User: What surface does this minibinder cover on signal peptidase I from Chloroflexota?

Target: MDNSPVFIKRSVYILEKLFVGIIRINNFSMTPNIYPGEYFLYERKCTLISNYHRGDVVVIKTSRSDQRTLKRVIGIEKDLVQIIGAKILVNDKVIVTRDDYFESQNQQKQQWKVGVGELFVMGDNFQDSIDSRRYGPINLNLVQGRAWLRVWPLNLIGKKF

Starting binder: MSSDDNPRDFDEYYDKLRNITRAELERFAAEHGMSVDEARAMVEDFRDAFEALMRRNGFRRRR

Structure prediction before any mutation:
């Protein structure tokens, strides 16, 4: 439990060195890991080398209403992303197995090949996220940056996501 | 600051940092194994850094 002072000192140092933005979370698409009312710092795209990795949480600008949302990177350039029943596969390796909700509801196979300058993204709340399963891989020009630090509520500052 | 930034999110968060209740601070201190005084000092350091970040990014507080 002594990581907290070091973590906070590290966060202060990073804030002094990075060009970052902040986002308030307004929806449930990333539950149960991220809830509405939480605040995150994100590394802005224009200040960093934009090499996103699988598992990163990214801030995506939507064109409908100036809204920004968080999604998780599931696939990167050249990946084959598949959903088969309750399983999500990247390049034939299972990365997530949901509870067997998908097996009882849908046995169809879906797949996407992630192109150059694209990401395949999903919300952590598989039932209530509109994401690349519906609209396919997204172009990097829709990505505003990578979330790196939860900063509210106060008792959850720095908690992993 | 780009047009994609939401200055309300910055302002709202800064206001939360300035208006942390005793109860919130006590919960933070308990979660991180420190005294309330230590927690307050750390939160104040973080708030000061966040304010500097806001200025570097061209954010101004709304009146």
């Amino acid at each position: 439990m002594d990581n907290s002072p070091v973590f906070i000192k590290r966060s202060v140092y990073i804030l002094e060195k990075l060009f970052v933005g902040i986002i308030r979370i307004n929806n449930f698409s990333m539950t149960p890991n991220i809830y509405p009312g939480e605040y995150f710092l994100y590394e802005r795209k224009c200040t960093l080398i934009s090499n996103y990795h699988r598992g990163d949480v990214v801030v995506i600008k939507t064109s409908r209403s100036d809204q920004r949302t968080l999604k998780r990177v599931i696939g990167i350039e050249k990946d084959l992303v598949q959903i088969i029943g309750a399983k999500i596969l990247v390049n034939d390796k299972v990365i997530v197995t949901r509870d067997d909700y998908f097996e009882s509801q849908n046995q169809q196979k879906q797949q996407w090949k992630v192109g150059v300058g694209e990401l395949f993204v999903m919300g952590d709340n598989f039932q209530d996220s509109i994401d690349s399963r519906r609209y396919g891989p997204i172009n990097l020009n829709l990505v505003q940056g990578r979330a790196w630090l939860r900063v509210w509520p106060l008792n959850l500052i720095g908690k992993k996501f | 600051m780009s047009s994609d930034d939401n200055p309300r999110d910055f302002d709202e968060y800064y206001d939360k940092l300035r208006n942390i209740t005793r109860a919130e601070l006590e919960r933070f201190a308990a979660e991180h194994g420190m005294s309330v005084d230590e927690a307050r000092a750390m939160v104040e350091d973080f708030r000061d850094a966040f304010e500097a970040l806001m200025r570097r990014n061209g954010f101004r507080r709304r009146r």

Advisor: It covers a largely hydrophobic patch, including target I22, Y39, V151, W152 and L154, bordered by the positively charged R24, R44, K61 and R68. All structures and binding effects here are computed, not measured.

User: What do the binder mutations R8N and L25N do?

Advisor: R8 sits near the like charge of target R24, and L25 grazes target L154. The pair is predicted to be tolerated, without gain, so the start remains the working design, on which each round builds. N8 has no stable contact and N25 still grazes L154, suggesting that both positions are peripheral.

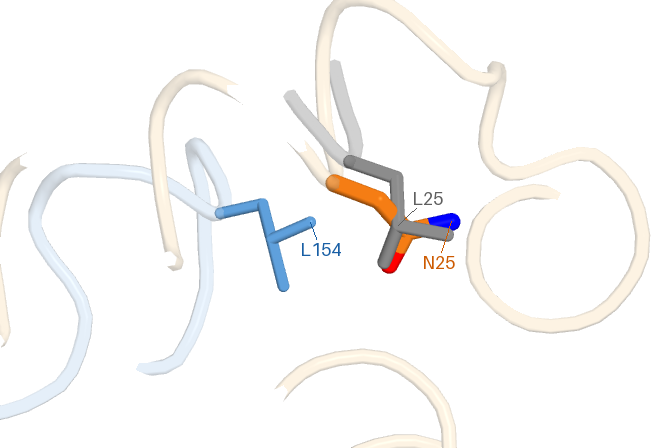
L25N beside target L154, with the old side chain gray, the new one orange and the target blue. Only one of the repeated predictions is pictured each time, with dashes for its possible hydrogen bonds; a bond that most other predictions lack is treated as absent in the text.

User: And H32N with L53F?

Advisor: H32 brushes target N155, while L53, in the third helix, rests on target V20. The variant ranks about level and is not kept. N32 has no lasting partner. F53 adds target L15, but binder F46 loses target V151, perhaps an even trade.

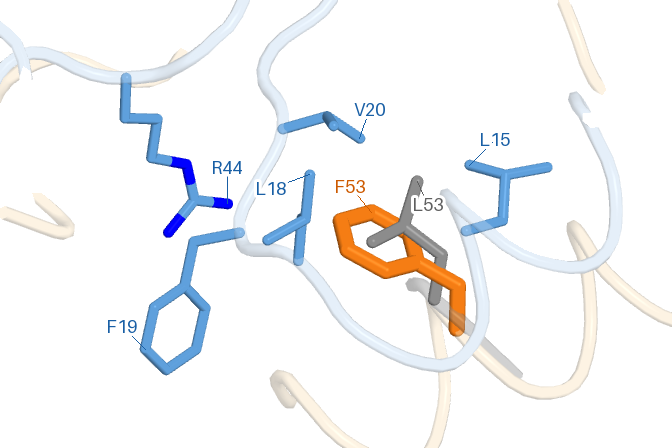
L53F near target L15, F19 and V20.

User: What about M1Q and E24Y?

Advisor: Binder M1 lightly touches target R44, and E24 lies against target W152. Predicted affinity falls sharply. The variant cannot be placed reliably, so the contacts single out neither mutation.

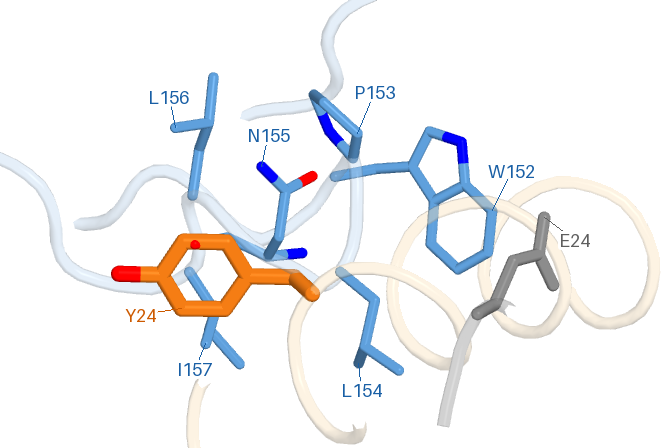
E24Y overlaid on the earlier pose, near target W152 and N155.

User: How does K16V fare?

Advisor: K16, in the first helix, lies across target Y39 and W152. The ranking hardly moves, and lysine stays. Valine keeps only W152, while binder R56 and N57 gain hydrogen bonds that may compensate.

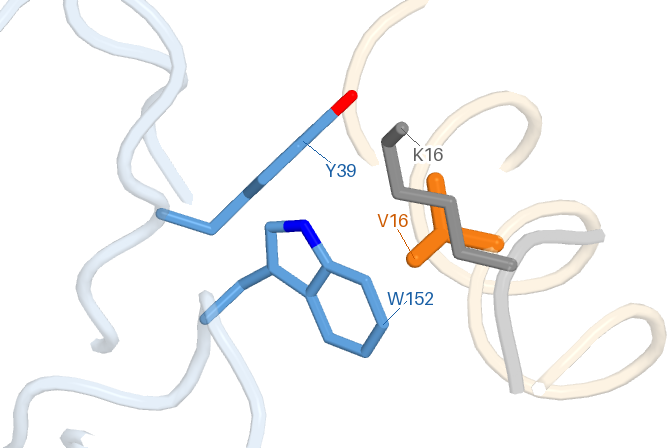
K16V beside target Y39 and W152.

User: What happens with D9W?

Advisor: D9 forms salt bridges with target R24 and R68 and a hydrogen bond to the R24 backbone. The calculation disfavors tryptophan. Its placement is uncertain, but losing a small acid that suits two arginines is a plausible cost.

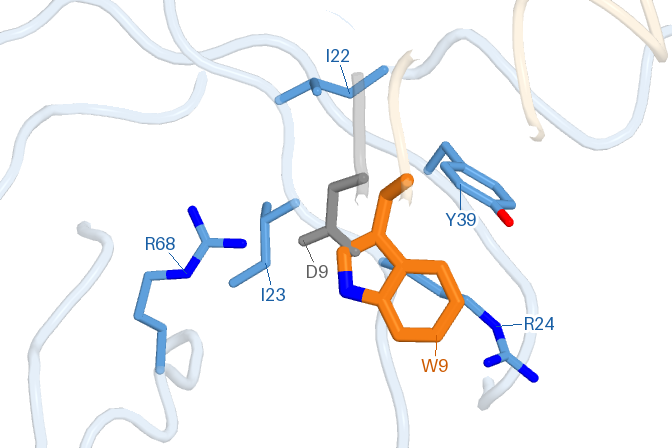
D9W near target R24 and R68.

User: And K16M together with I20Q?

Advisor: K16 contacts target Y39 and W152, and the loop residue I20 covers target W152 and L154. This pair is predicted to bind worse. No dependable pose emerges; polar glutamine may suit that greasy patch poorly, though its effect is not isolated.

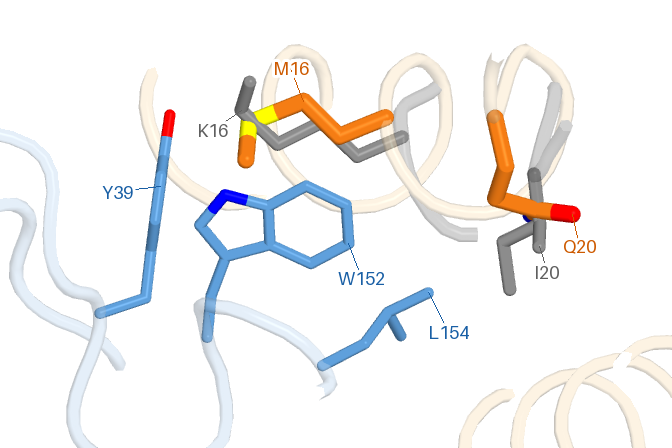
K16M and I20Q near target Y39, W152 and L154.

User: What does D45V do?

Advisor: D45, in the third helix, only skims target V12. The mutation is predicted to be severely damaging. The model gives no trustworthy arrangement, and so slight a contact does not explain the loss.

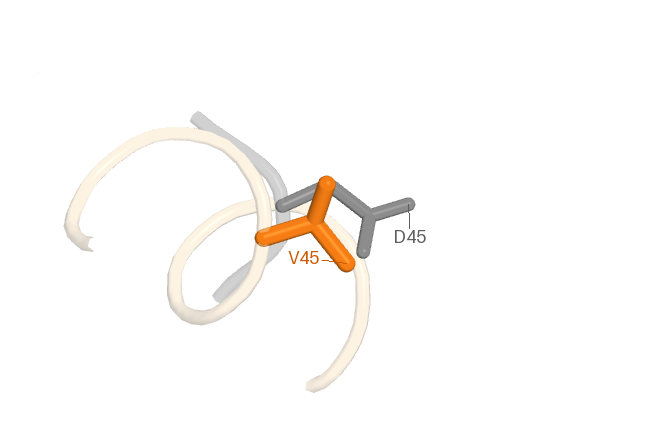
D45V overlaid on the earlier pose, with no target residue close enough to draw.

User: How about S2Q?

Advisor: S2, in the opening loop, brushes target R44. Predicted affinity is essentially unchanged, and the start is still the working design. Q2 finds no regular partner, and the salt bridge from binder D4 to target K61 disappears at little apparent cost.

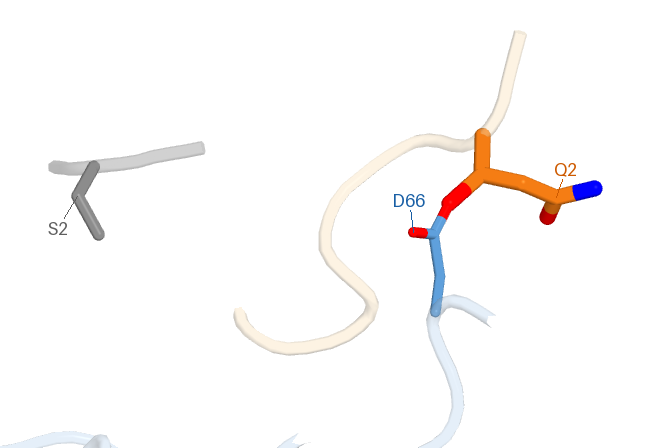
S2Q near target D66, with the old binder overlaid on the new pose.

User: What about Y13L?

Advisor: Binder Y13 nestles among target I22, Y39, V151 and W152, hydrogen bonding to the V151 backbone. Leucine is predicted to be advantageous and enters the working design. It keeps those neighbors without the hydrogen bond, so a smaller nonpolar group may fit more comfortably. Binder L17 now reaches target W152 and binder N6 bonds to target R68, although binder D4 and D5 lose salt bridges.

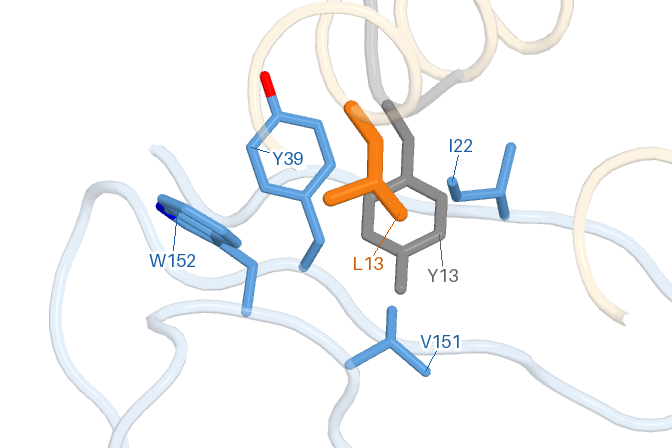
Y13L among target I22, Y39, V151 and W152.

User: And L53F alone, on this background?

Advisor: L53 now touches target L15 and V20. The variant ranks far lower. Phenylalanine keeps both contacts, but binder D9 loses its backbone bond and packing with target R24, and N6 its bond to target R68. The ring was tolerated alongside H32N on the starting design, so room for it may depend on how the rest of the binder sits.

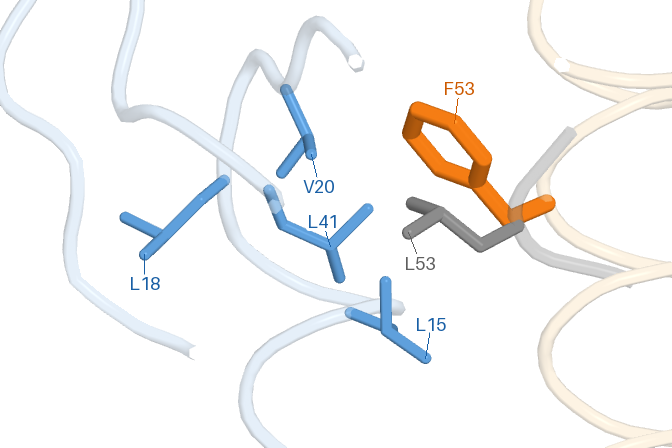
L53F near target L15, V20 and L41.

User: What do F28E and M42L do?

Advisor: F28, in the second helix, leans on target L154, and M42 on target I8. The calculation strongly disfavors the pair. No reliable structure results. A charge against leucine could be costly, but this round cannot separate the mutations.

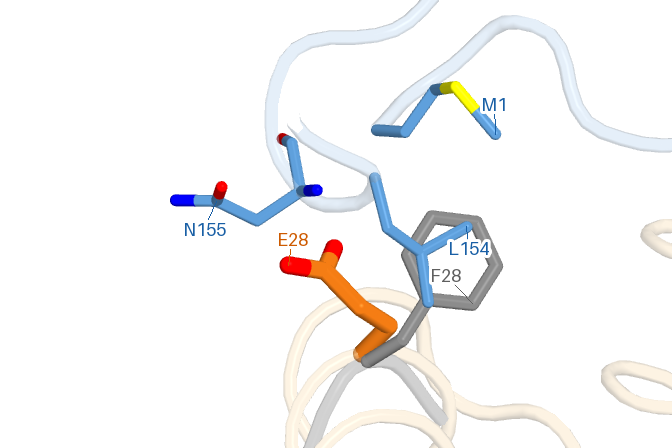
F28E overlaid on the earlier pose, near target L154 and N155.

User: How about F10Y with F50V?

Advisor: In the working design, F10 only grazes target I22, while F50 presses against it. Predicted affinity rises greatly, and both mutations are carried forward. The binder shifts: Y10 lies against target G21 and I22 and hydrogen bonds to the I22 backbone and target R44. V50 retains I22, and binder D4 engages target K61 and Q144. The added hydroxyl may anchor the ring while the smaller valine lets the binder settle, but neither is tested alone.

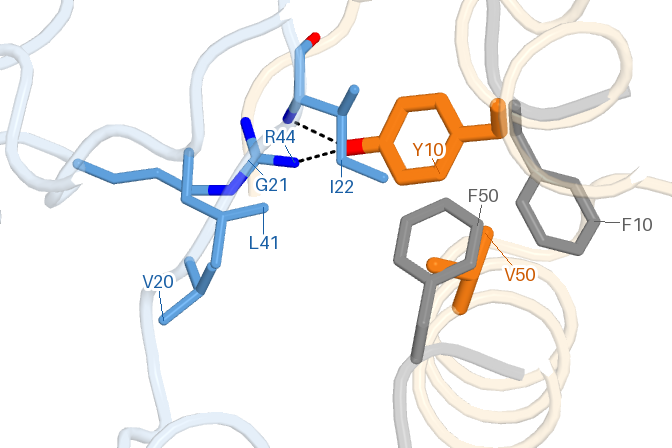
F10Y and F50V near target G21, I22 and R44.

User: What happens with D9Y?

Advisor: D9 holds the backbone of target R24 and pairs with target R68. Tyrosine ranks lower. It touches target I23 and R24 and bonds to target N26, but gives up the salt bridge and backbone bond. As with tryptophan, an aromatic group seems a poor substitute for the acid.

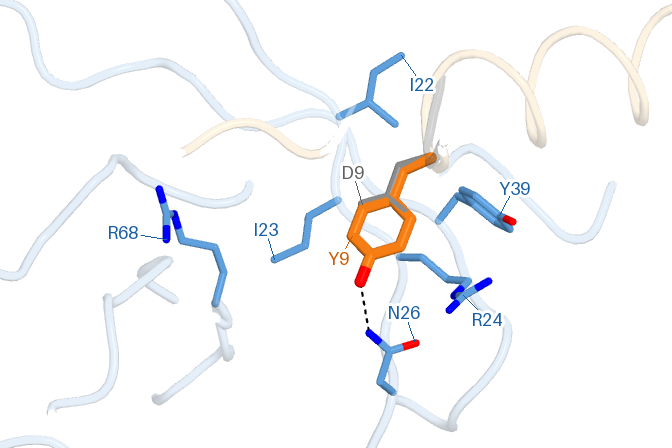
D9Y near target I23, R24, N26 and R68.

User: And M42F?

Advisor: M42 rests on target F7 and I8. The mutation is predicted to be tolerated, with no advantage, so methionine stays. F42 keeps I8 and exchanges F7 for target I157, apparently a comparable hydrophobic contact.

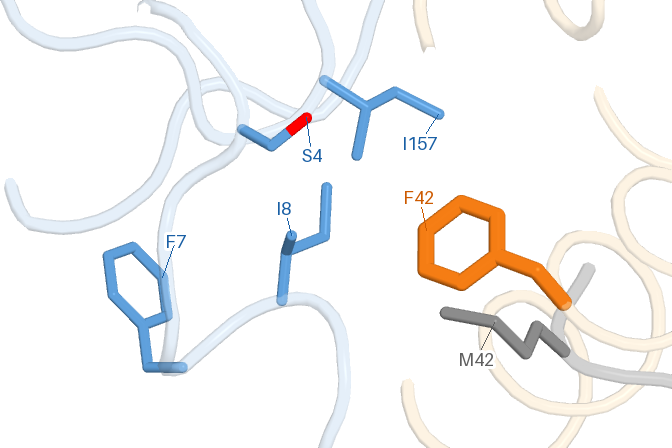
M42F near target F7, I8 and I157.

User: What about Y10L and F46I?

Advisor: Y10 bonds to target I22 and R44, and F46 contacts target F7, I14 and V151. The variant is predicted to bind worse. In a shifted pose, L10 touches I22 without hydrogen bonds, and I46 meets target V151 and I157. Lost polar anchoring, lost contact with the target helix, or both could be responsible.

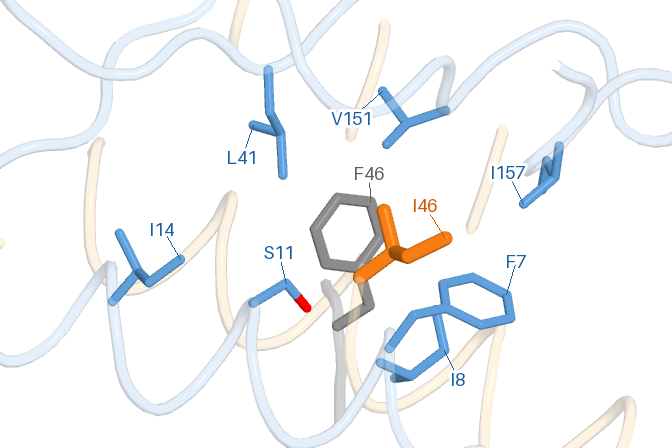
F46I near target F7, I14, V151 and I157.

User: How do Y10G and E31R fare?

Advisor: Y10 covers target G21 and I22, whereas E31 just brushes target N155. Predicted affinity falls steeply. R31 gains a bond to the N155 backbone, but G10 scarcely reaches I22. Glycine removes the ring and tends to destabilize helices, making it the likelier cause, though the pairing leaves that open.

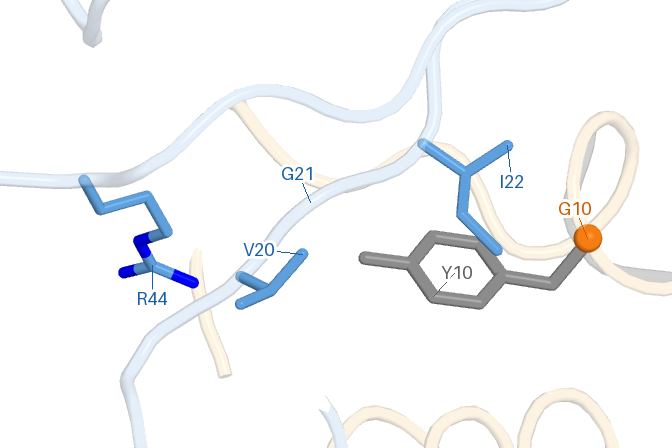
Y10G near target G21, I22 and R44.

User: Which design ranks highest overall?

Advisor: The one carrying F10Y, Y13L and F50V, which has a confidently modelled interface and is predicted to bind far better than the start.

Its sequence: MSSDDNPRDYDELYDKLRNITRAELERFAAEHGMSVDEARAMVEDFRDAVEALMRRNGFRRRR

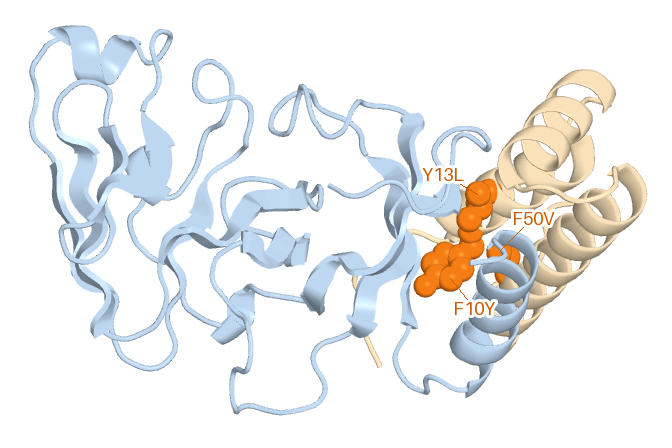
The final complex, with the target pale blue, the binder pale orange and the side chains changed by F10Y, Y13L and F50V as orange spheres.

User: What does this target want from a binder?

Advisor: The predictions favor a hydrophobic center with an acidic edge. On the binder, that means leucine at 13 against target I22, Y39 and W152, and tyrosine at 10, bonding to target I22 and R44, together with a compact valine at 50. Aspartate at 9 suits target R24 and R68, with binder D4 and D5 meeting the same basic rim. Nonpolar binder I20 and F28 cover target L154, while M42 and F46 meet the target helix.

The calculation disfavors aromatics at 9, valine at 45 and, once leucine occupies 13, phenylalanine at 53. Paired mutations also argue, less directly, against shrinking 10 or 46, making 20 or 28 polar, or placing tyrosine at 24.